Reading a nanobody's grip on a YafO family toxin, swap by swap

The surface to be covered is a greasy patch with charged edges. It lies mostly on helices of the target, with a few loop residues closing it off, and aromatic side chains sit near its middle. The target is the YafO family toxin of a type II toxin-antitoxin system from Glaesserella parasuis, and the binder is a nanobody, a single antibody domain that reaches out with three loops (CDR1, CDR2 and CDR3). Everything said here about structure or binding is computed, and none of it has been measured.

Target sequence: MVEIYLSPFVIMTDGLAKLINDLMLLEQSMGHFRPDTIGNWGAFEENPRAMLALVKKVHVAVSNEDFERWKKKTGQNRKSDNYLIYTKHELEENTFLILDFITPDAHQKIKSKLSDIVLFAEIFQNCHSAKIAEHFRRFEEIK
Starting nanobody: EVQLVESGGGVVQPGGSLRLSCVASRINFSRSVFAWYRQTPGNQRDWLATIFVTGATEYADSVKGRFTVSRDNAKNTVYLQMNSLRPEDTALYYCRDFNNRYWGQGTLVTVSS

Predicted starting complex, target first:
């Protein structure tokens, strides 16, 4: 069963809840199934702390314009300025922390936010399952 | 808007103790995650401790065992108890509200003989 937690930066909306569910489809398929809202999937390779804390990002489509630009693109070529940022727990099975949802202008905005994001990813990675629930709110799935 | 006001800094000798306070003026204090940071001239702010909504805490290795963060939701106040102070603890200390992404203005701690 997938367990999803939220950092203090996350403000839930119905739109974000949908994106989180779509992200889990990508993760559960180990990247073989990519929902049409999910594009480029990567890490912050030039930040050693982010890499050690297993911080990843996906570009997401949120506007009609985003979807129109993506019609002629596939997979990793689907890039946007909306990032959904998360980490998968290395040791606790199927356990995730949603770190931030940055829109619009995510490419620029991430520069000032990444250190905070990494801090919470590090805290999460160093927690066992019971302690995770003491620190982070649980995502309640919406269908 | 959120305002965070730190106080309690001052001059103390090595081995001494100080208690810092951070008073917040926002309604949702009990639902916010707070942290203490410190900064020396020419350097980035260093994370020290975080206190979560539940009261659970996490500490940087450099201060674990010497510093204790706590909160009083009735007073909208976060505390940092600093014990066994060392000269390298000399810094400007900041309180931060992660939910609103706010910084206080800081309070100066000087540890010297």
């Amino acid at each position: 069963m997938v367990e999803i937690y939220l950092s203090p930066f996350v403000i839930m909306t119905d739109g974000l809840a949908k994106l989180i569910n779509d992200l889990m489809l990508l993760e559960q398929s180990m990247g073989h199934f990519r929902p049409d809202t999910i594009g480029n999937w990567g890490a912050f390779e030039e930040n050693p702390r982010a890499m050690l804390a297993l911080v990843k990002k996906v570009h997401v489509a949120v506007s009609n314009e985003d979807f129109e630009r993506w019609k002629k693109k596939t997979g990793q070529n689907r890039k946007s300025d909306n990032y959904l940022i998360y980490t998968k727990h290395e040791l606790e099975e199927n356990t995730f922390l949603i770190l931030d949802f940055i829109t619009p202008d995510a490419h620029q905005k991430i520069k000032s936010k990444l250190s905070d994001i990494v801090l919470f990813a590090e805290i999460f990675q160093n927690c066992h399952s019971a302690k995770i629930a003491e620190h982070f709110r649980r995502f309640e799935e919406i269908k | 808007e959120v305002q965070l006001v730190e106080s309690g800094g001052g001059v103390v000798q090595p081995g001494g103790s100080l208690r810092l306070s951070c008073v917040a003026s926002r309604i949702n204090f009990s639902r916010s995650v707070f942290a203490w940071y410190r900064q020396t001239p020419g350097n980035q702010r260093d994370w020290l401790a975080t206190i979560f909504v539940t009261g659970a805490t996490e500490y940087a290795d450099s201060v674990k065992g010497r510093f204790t963060v706590s909160r009083d939701n009735a007073k909208n106040t976060v505390y940092l108890q600093m014990n066994s102070l060392r000269p390298e603890d000399t810094a400007l200390y900041y309180c931060r509200d992660f939910n609103n992404r706010y910084w206080g203005q800081g309070t100066l701690v000087t540890v010297s003989s």

Residue numbers simply count along each chain as shown, so they may differ from the usual antibody schemes.

On the target, Phe120 and Leu119 form the greasy centre, with Pro8 and Phe9 on one side and Ile123, His135 and Phe136 on the other. Asp100 and Asp116 add negative charge; Lys113 and Lys131 add positive charge. In the starting model, the binder's Val33 (CDR1) touches Pro8 and Phe120, and Trp47 (framework) covers Leu119. From CDR2, Phe52, Thr54 and Glu58 reach the side holding Ile123, Glu134 and His135. From CDR3, Arg96 pairs with Asp116, Phe98 settles among Pro8, Phe9 and Phe120, and Arg101 pairs with Asp100.

At each step, one or two swaps are made in the parent sequence, meaning the best design so far. Try to answer each question before reading on.

1. With F98Y, is binding to the target predicted to tighten or loosen? Seemingly neither: the variant ranks about level, and the parent sequence stays as it is. Binder residue 98 sits in CDR3. As Phe98 it rests against the target's Pro8, Phe9, Asp116, Leu119 and Phe120; as Tyr98 it keeps Pro8, Phe9 and Phe120 but loses the other two. A likely reason for the small effect is that tyrosine keeps the aromatic ring that meets this greasy pocket.

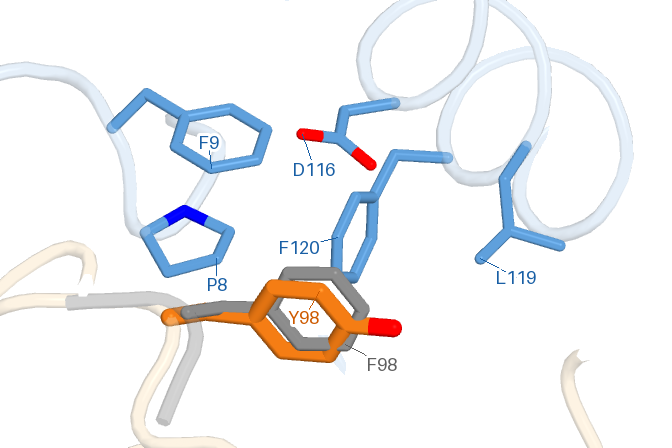
Close-up of F98Y, with the old side chain in gray, the new one in orange and the target's Pro8, Phe9, Asp116, Leu119 and Phe120 in blue. Only one of the repeated predictions is pictured each time, with dashes for its possible hydrogen bonds; a bond that most other predictions lack is treated as absent in the text.

2. Would you expect T54N to help this binder engage the target? No, it should hinder engagement, and by a large margin in the predictions; the parent sequence is kept. Thr54, in CDR2, uses its side chain to hydrogen-bond to the backbone of the target's Glu134. Asn54 is modelled making the same kind of bond, and it also lies against Glu134. On paper nothing is lost, so these contacts do not explain the drop. The lesson is a cautious one: a preserved hydrogen bond does not guarantee a preserved ranking.

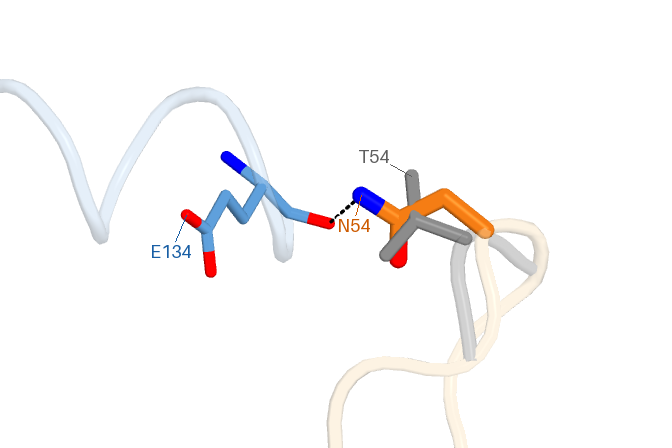
Close-up of T54N, with the target's Glu134 drawn.

3. Does the E58Y variant outperform the parent sequence at predicted binding? No, it underperforms badly, and the swap is dropped. Glu58, at the far end of CDR2, does several jobs at once: it lies against the target's Ile123 and His135, hydrogen-bonds to His135 and forms a salt bridge with Lys131. With Tyr58 the model no longer settles on a trustworthy placement, so any new contacts cannot be read. Tyrosine carries no negative charge to offer Lys131, which may be part of the loss.

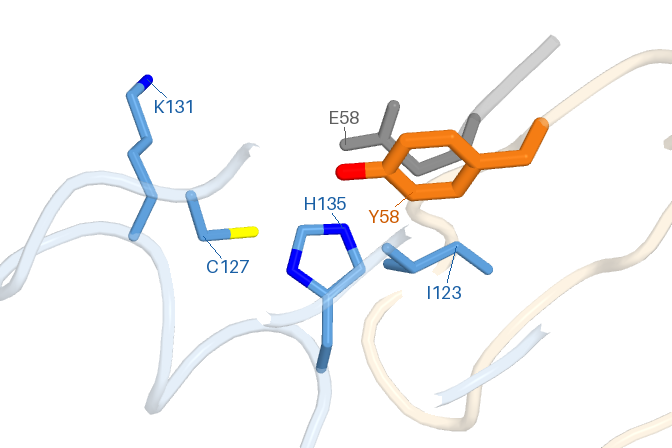
Close-up of E58Y, with the target's Ile123, Cys127, Lys131 and His135 drawn.

4. With F52Y + F98L, is binding to the target predicted to tighten or loosen? Loosen, by the look of it, and severely; the parent sequence stands. Phe52, in CDR2, covers the target's Phe120, Ile123, His135 and Phe136, while Phe98, in CDR3, covers Pro8, Phe9, Asp116, Leu119 and Phe120. Neither Tyr52 nor Leu98 can be placed with confidence. Leucine lacks an aromatic ring and tyrosine adds a polar group, so either change could disturb the greasy contact, but the pair was tested together and the blame cannot be divided.

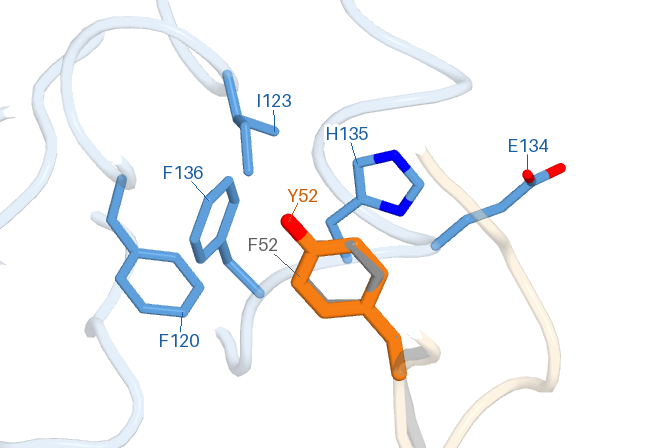
Close-up of F52Y from the variant F52Y + F98L, laid onto the earlier design's pose, with the target's Phe120, Ile123, Glu134, His135 and Phe136 drawn.

5. Would you expect F52Y + E58L to help this binder engage the target? No, it should hinder engagement, again by a large margin, and neither swap is carried forward. Both residues belong to CDR2. Phe52 contributes its greasy cover over Phe120, Ile123, His135 and Phe136, and Glu58 its contacts with Ile123, His135 and Lys131. The model gives no dependable position for Tyr52 or Leu58. Leucine can be neither a charge partner for Lys131 nor a hydrogen-bond partner for His135, which may matter here, though this pair alone cannot show which swap does the harm.

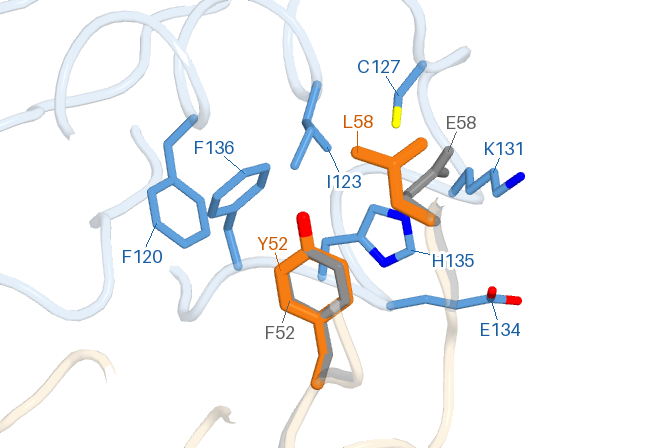
Close-up of F52Y + E58L, laid onto the earlier design's pose, with the target's Phe120, Ile123, Cys127, Lys131, Glu134, His135 and Phe136 drawn.

6. Does the F98I + N100S variant outperform the parent sequence at predicted binding? Yes, it outperforms, and it becomes the new parent sequence. Both swaps are in CDR3. Ile98 keeps the target's Pro8, Phe9 and Phe120 but gives up the contacts Phe98 had with Asp116 and Leu119. Residue 100 has no lasting contact with the target, either as asparagine or as serine. Elsewhere, Val33 loses its touch on Phe120. The contact list gets shorter while the ranking improves, so it does not explain the gain, and the credit belongs to the pair.

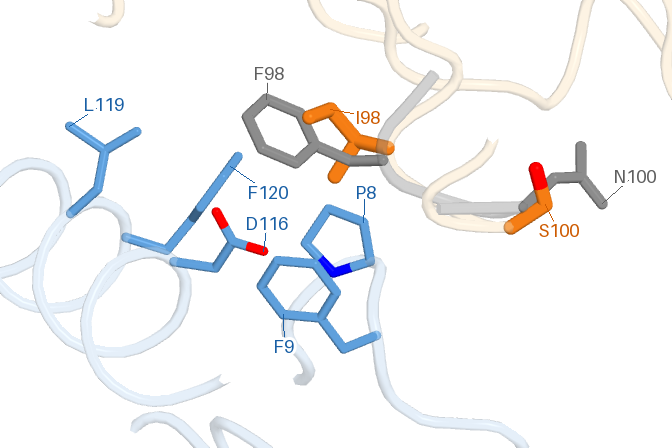
Close-up of F98I + N100S, with the target's Pro8, Phe9, Asp116, Leu119 and Phe120 drawn.

7. With V33Y, is binding to the target predicted to tighten or loosen? Loosen, by the look of it, and by a lot; the parent sequence holds. Val33, in CDR1, now touches only the target's Pro8. Tyr33 reaches further: it meets Pro8 and Phe120, and its side chain hydrogen-bonds to the backbone of His135. Meanwhile Thr50, a CDR2 neighbour, loses its contact with Phe120. One possible reason is size, since tyrosine is much bulkier than valine and may crowd its surroundings. The gained contacts, taken alone, would have suggested the opposite result.

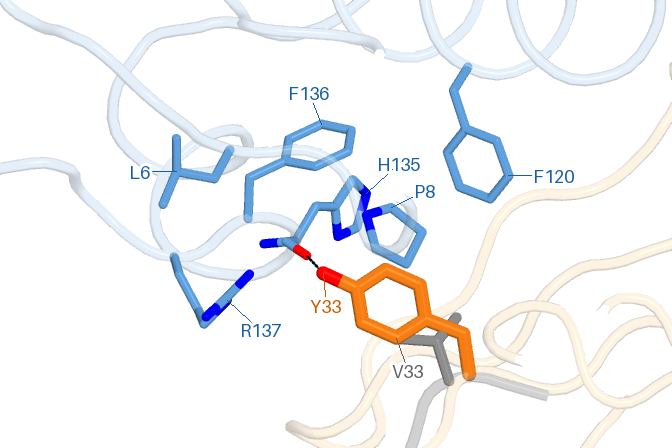
Close-up of V33Y, with the target's Leu6, Pro8, Phe120, His135, Phe136 and Arg137 drawn.

8. Would you expect I98A to help this binder engage the target? No, it should hinder engagement, with a plain rather than drastic predicted loss, and Ile98 stays. Ile98 rests on the target's Pro8, Phe9 and Phe120; Ala98 keeps only Phe120. Thr50 loses its contact with Phe120 as well. The simplest inference is size: alanine's short side chain is too small to cover the greasy surface that isoleucine reaches.

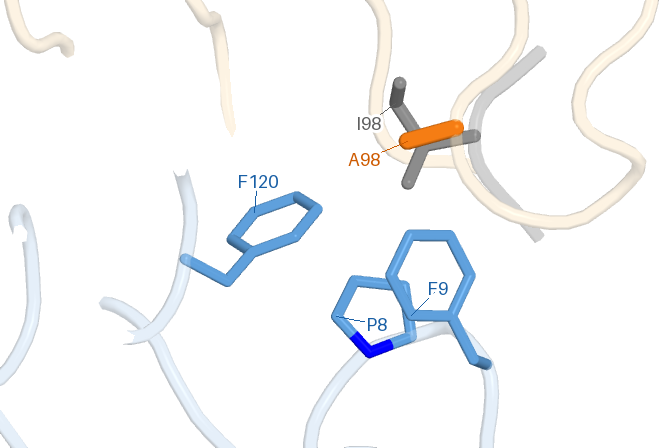
Close-up of I98A, with the target's Pro8, Phe9 and Phe120 drawn.

9. Does the A56S variant outperform the parent sequence at predicted binding? Yes, it outperforms, and Ser56 is carried forward. In CDR2, Ala56 only grazes the target's Glu134 and His135. Ser56 is modelled hydrogen-bonding through its side chain to the backbone of Glu134 and also to His135. Phe52 loses its contact with Ile123 along the way, evidently a tolerable price. The likely reason is polarity: serine brings a small hydroxyl group to a spot where the target can pair with it, and alanine has nothing similar.

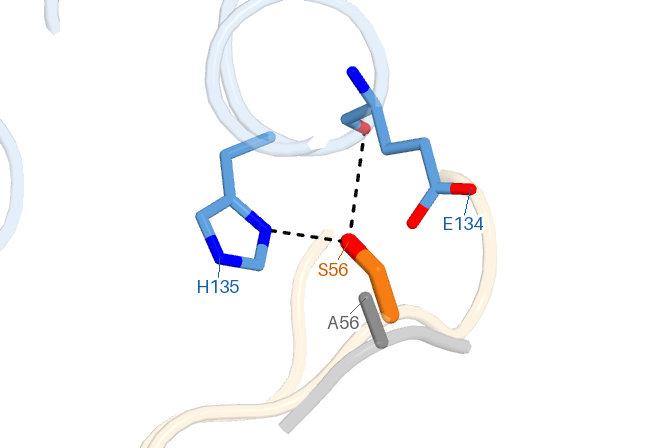
Close-up of A56S, with the target's Glu134 and His135 drawn.

10. With F52Q + R101K, is binding to the target predicted to tighten or loosen? Loosen, by the look of it, and heavily; both swaps are set aside. Phe52 now covers the target's Phe120, His135 and Phe136. Arg101, in CDR3, lies against Phe9 and Lys113 and forms salt bridges with Asp100 and Asp116, despite sitting close to the like charge of Lys113. The model cannot place Gln52 or Lys101 reliably. Lysine preserves the positive charge, whereas glutamine puts a polar group where a greasy ring had been; that may be the costlier change, but the pair does not prove it.

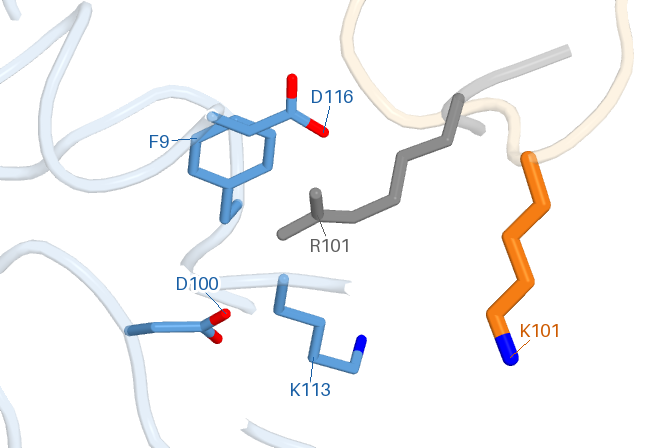
Close-up of R101K from the variant F52Q + R101K, laid onto the earlier design's pose, with the target's Phe9, Asp100, Lys113 and Asp116 drawn.

11. Would you expect R96A + I98L to help this binder engage the target? No, it should hinder engagement, and strongly so; the parent sequence remains. Both positions are in CDR3. Arg96 forms a salt bridge with the target's Asp116, and Ile98 covers Pro8, Phe9 and Phe120. Neither Ala96 nor Leu98 is given a believable position. Alanine has no charge with which to answer Asp116, a plausible source of trouble, although the leucine swap may share the blame.

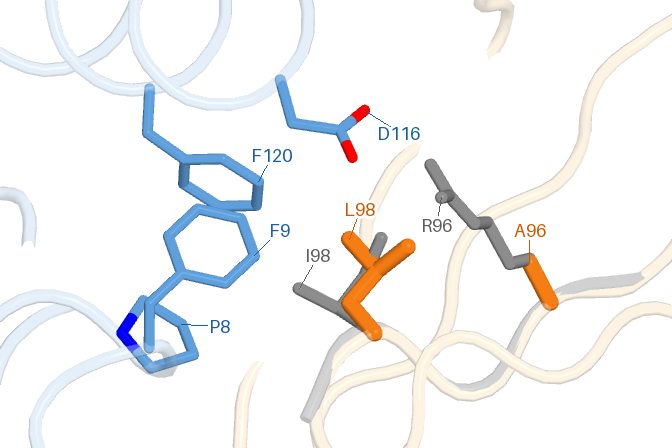
Close-up of R96A + I98L, laid onto the earlier design's pose, with the target's Pro8, Phe9, Asp116 and Phe120 drawn.

12. Does the R101H variant outperform the parent sequence at predicted binding? No, it underperforms, clearly though not catastrophically, and Arg101 is retained. Arg101 touches the target's Phe9 and Lys113 and pairs with Asp100 and Asp116. His101 keeps only Phe9. Phe52 regains Ile123, but that does not make up the difference. Histidine is shorter than arginine and usually carries little positive charge, so the lost salt bridges are the likeliest reason.

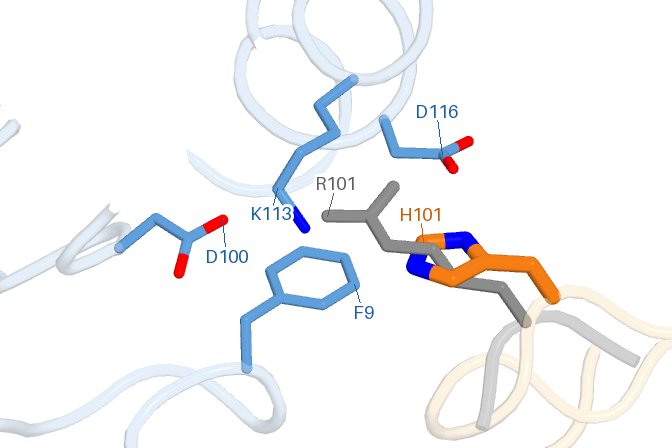
Close-up of R101H, with the target's Phe9, Asp100, Lys113 and Asp116 drawn.

13. With E58L, is binding to the target predicted to tighten or loosen? Loosen, by the look of it, and greatly; Glu58 stays. In the current parent sequence, Glu58 lies against the target's Ile123 and His135 and hydrogen-bonds to His135, while its salt bridge with Lys131 no longer appears. Leu58 has no position the model can vouch for. Leucine could still offer greasy contact but not the hydrogen bond, so polarity probably matters here. Tested alone this time, the swap is harmful by itself.

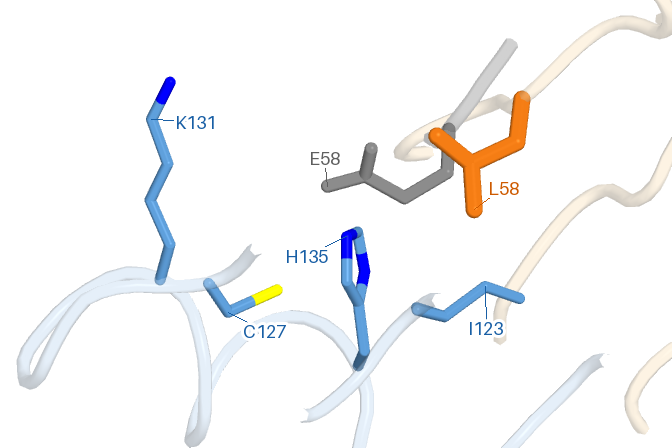
Close-up of E58L, with the target's Ile123, Cys127, Lys131 and His135 drawn.

14. Would you expect S32H to help this binder engage the target? Yes, it should help, and His32 joins the parent sequence. Residue 32 is in CDR1, next to Val33, yet neither the old serine nor the new histidine makes a lasting contact with the target. The contacts therefore offer no explanation. An indirect effect through the loop is possible, but nothing here demonstrates one.

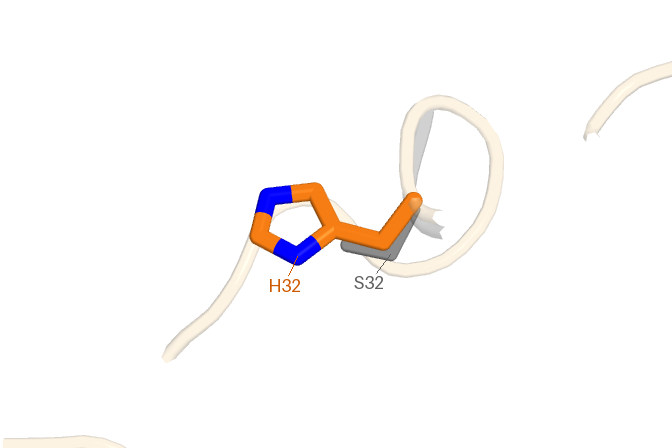
Close-up of S32H, where no target residue is close enough to be drawn.

15. Does the F52T + R101E variant outperform the parent sequence at predicted binding? No, it underperforms by a wide margin, and the parent sequence is unchanged. Phe52 covers the target's Phe120, His135 and Phe136; Arg101 pairs with Asp100 and Asp116 and touches Phe9 and Lys113. Neither Thr52 nor Glu101 can be positioned with confidence. Glutamate reverses the charge facing two aspartates, so repulsion is a reasonable suspicion, while threonine is far smaller than phenylalanine. The two effects cannot be separated.

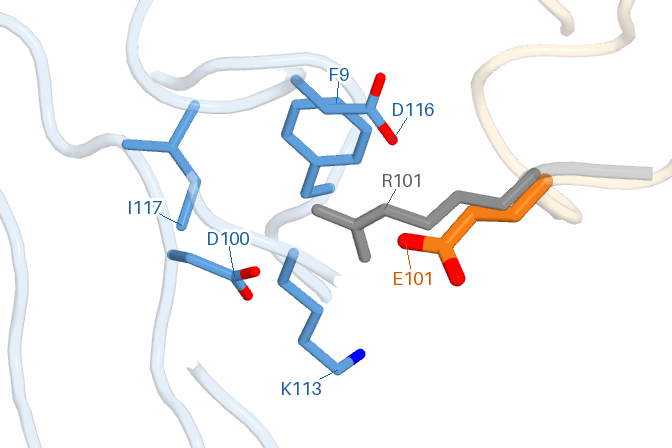
Close-up of R101E from the variant F52T + R101E, laid onto the earlier design's pose, with the target's Asp100, Phe9, Lys113, Asp116 and Ile117 drawn.

The best design overall is thus the parent sequence that came out of the S32H step. It carries S32H, A56S, F98I and N100S, and is predicted to bind far better than the starting nanobody.

Final nanobody: EVQLVESGGGVVQPGGSLRLSCVASRINFSRHVFAWYRQTPGNQRDWLATIFVTGSTEYADSVKGRFTVSRDNAKNTVYLQMNSLRPEDTALYYCRDINSRYWGQGTLVTVSS

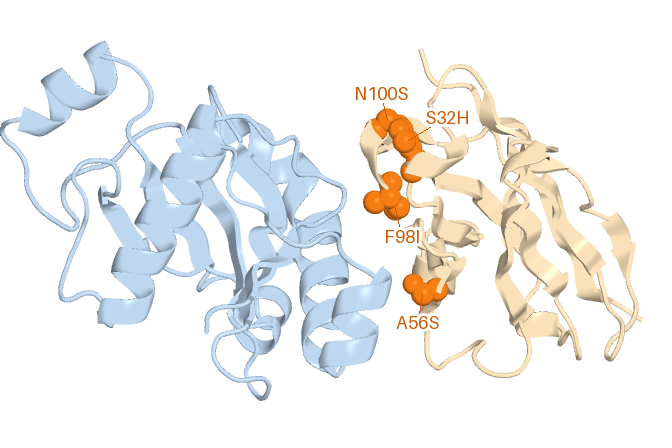
The whole final complex, with the target in pale blue, the binder in pale orange and the side chains that differ from the start shown as orange spheres.

What does this target want from a binder? The predictions favor a greasy side chain of middling size at 98, against Pro8, Phe9 and Phe120: isoleucine does well in company with N100S, tyrosine merely matches phenylalanine, alanine is too small, and leucine fails only in pairs. They favor keeping Phe52 over Phe120, His135 and Phe136, though every swap there came with another. At 33, small valine is preferred to bulky tyrosine. Around Glu134 and His135, they favor Thr54, Ser56 and Glu58; avoid asparagine at 54, and tyrosine or leucine at 58. Facing Asp100 and Asp116, keep Arg101, since histidine alone is worse, and probably Arg96, tested only alongside another swap. His32 also helps, for reasons the contacts leave open. Above all, do not judge a swap by counting its contacts: V33Y gains some and falls, while F98I + N100S loses some and rises.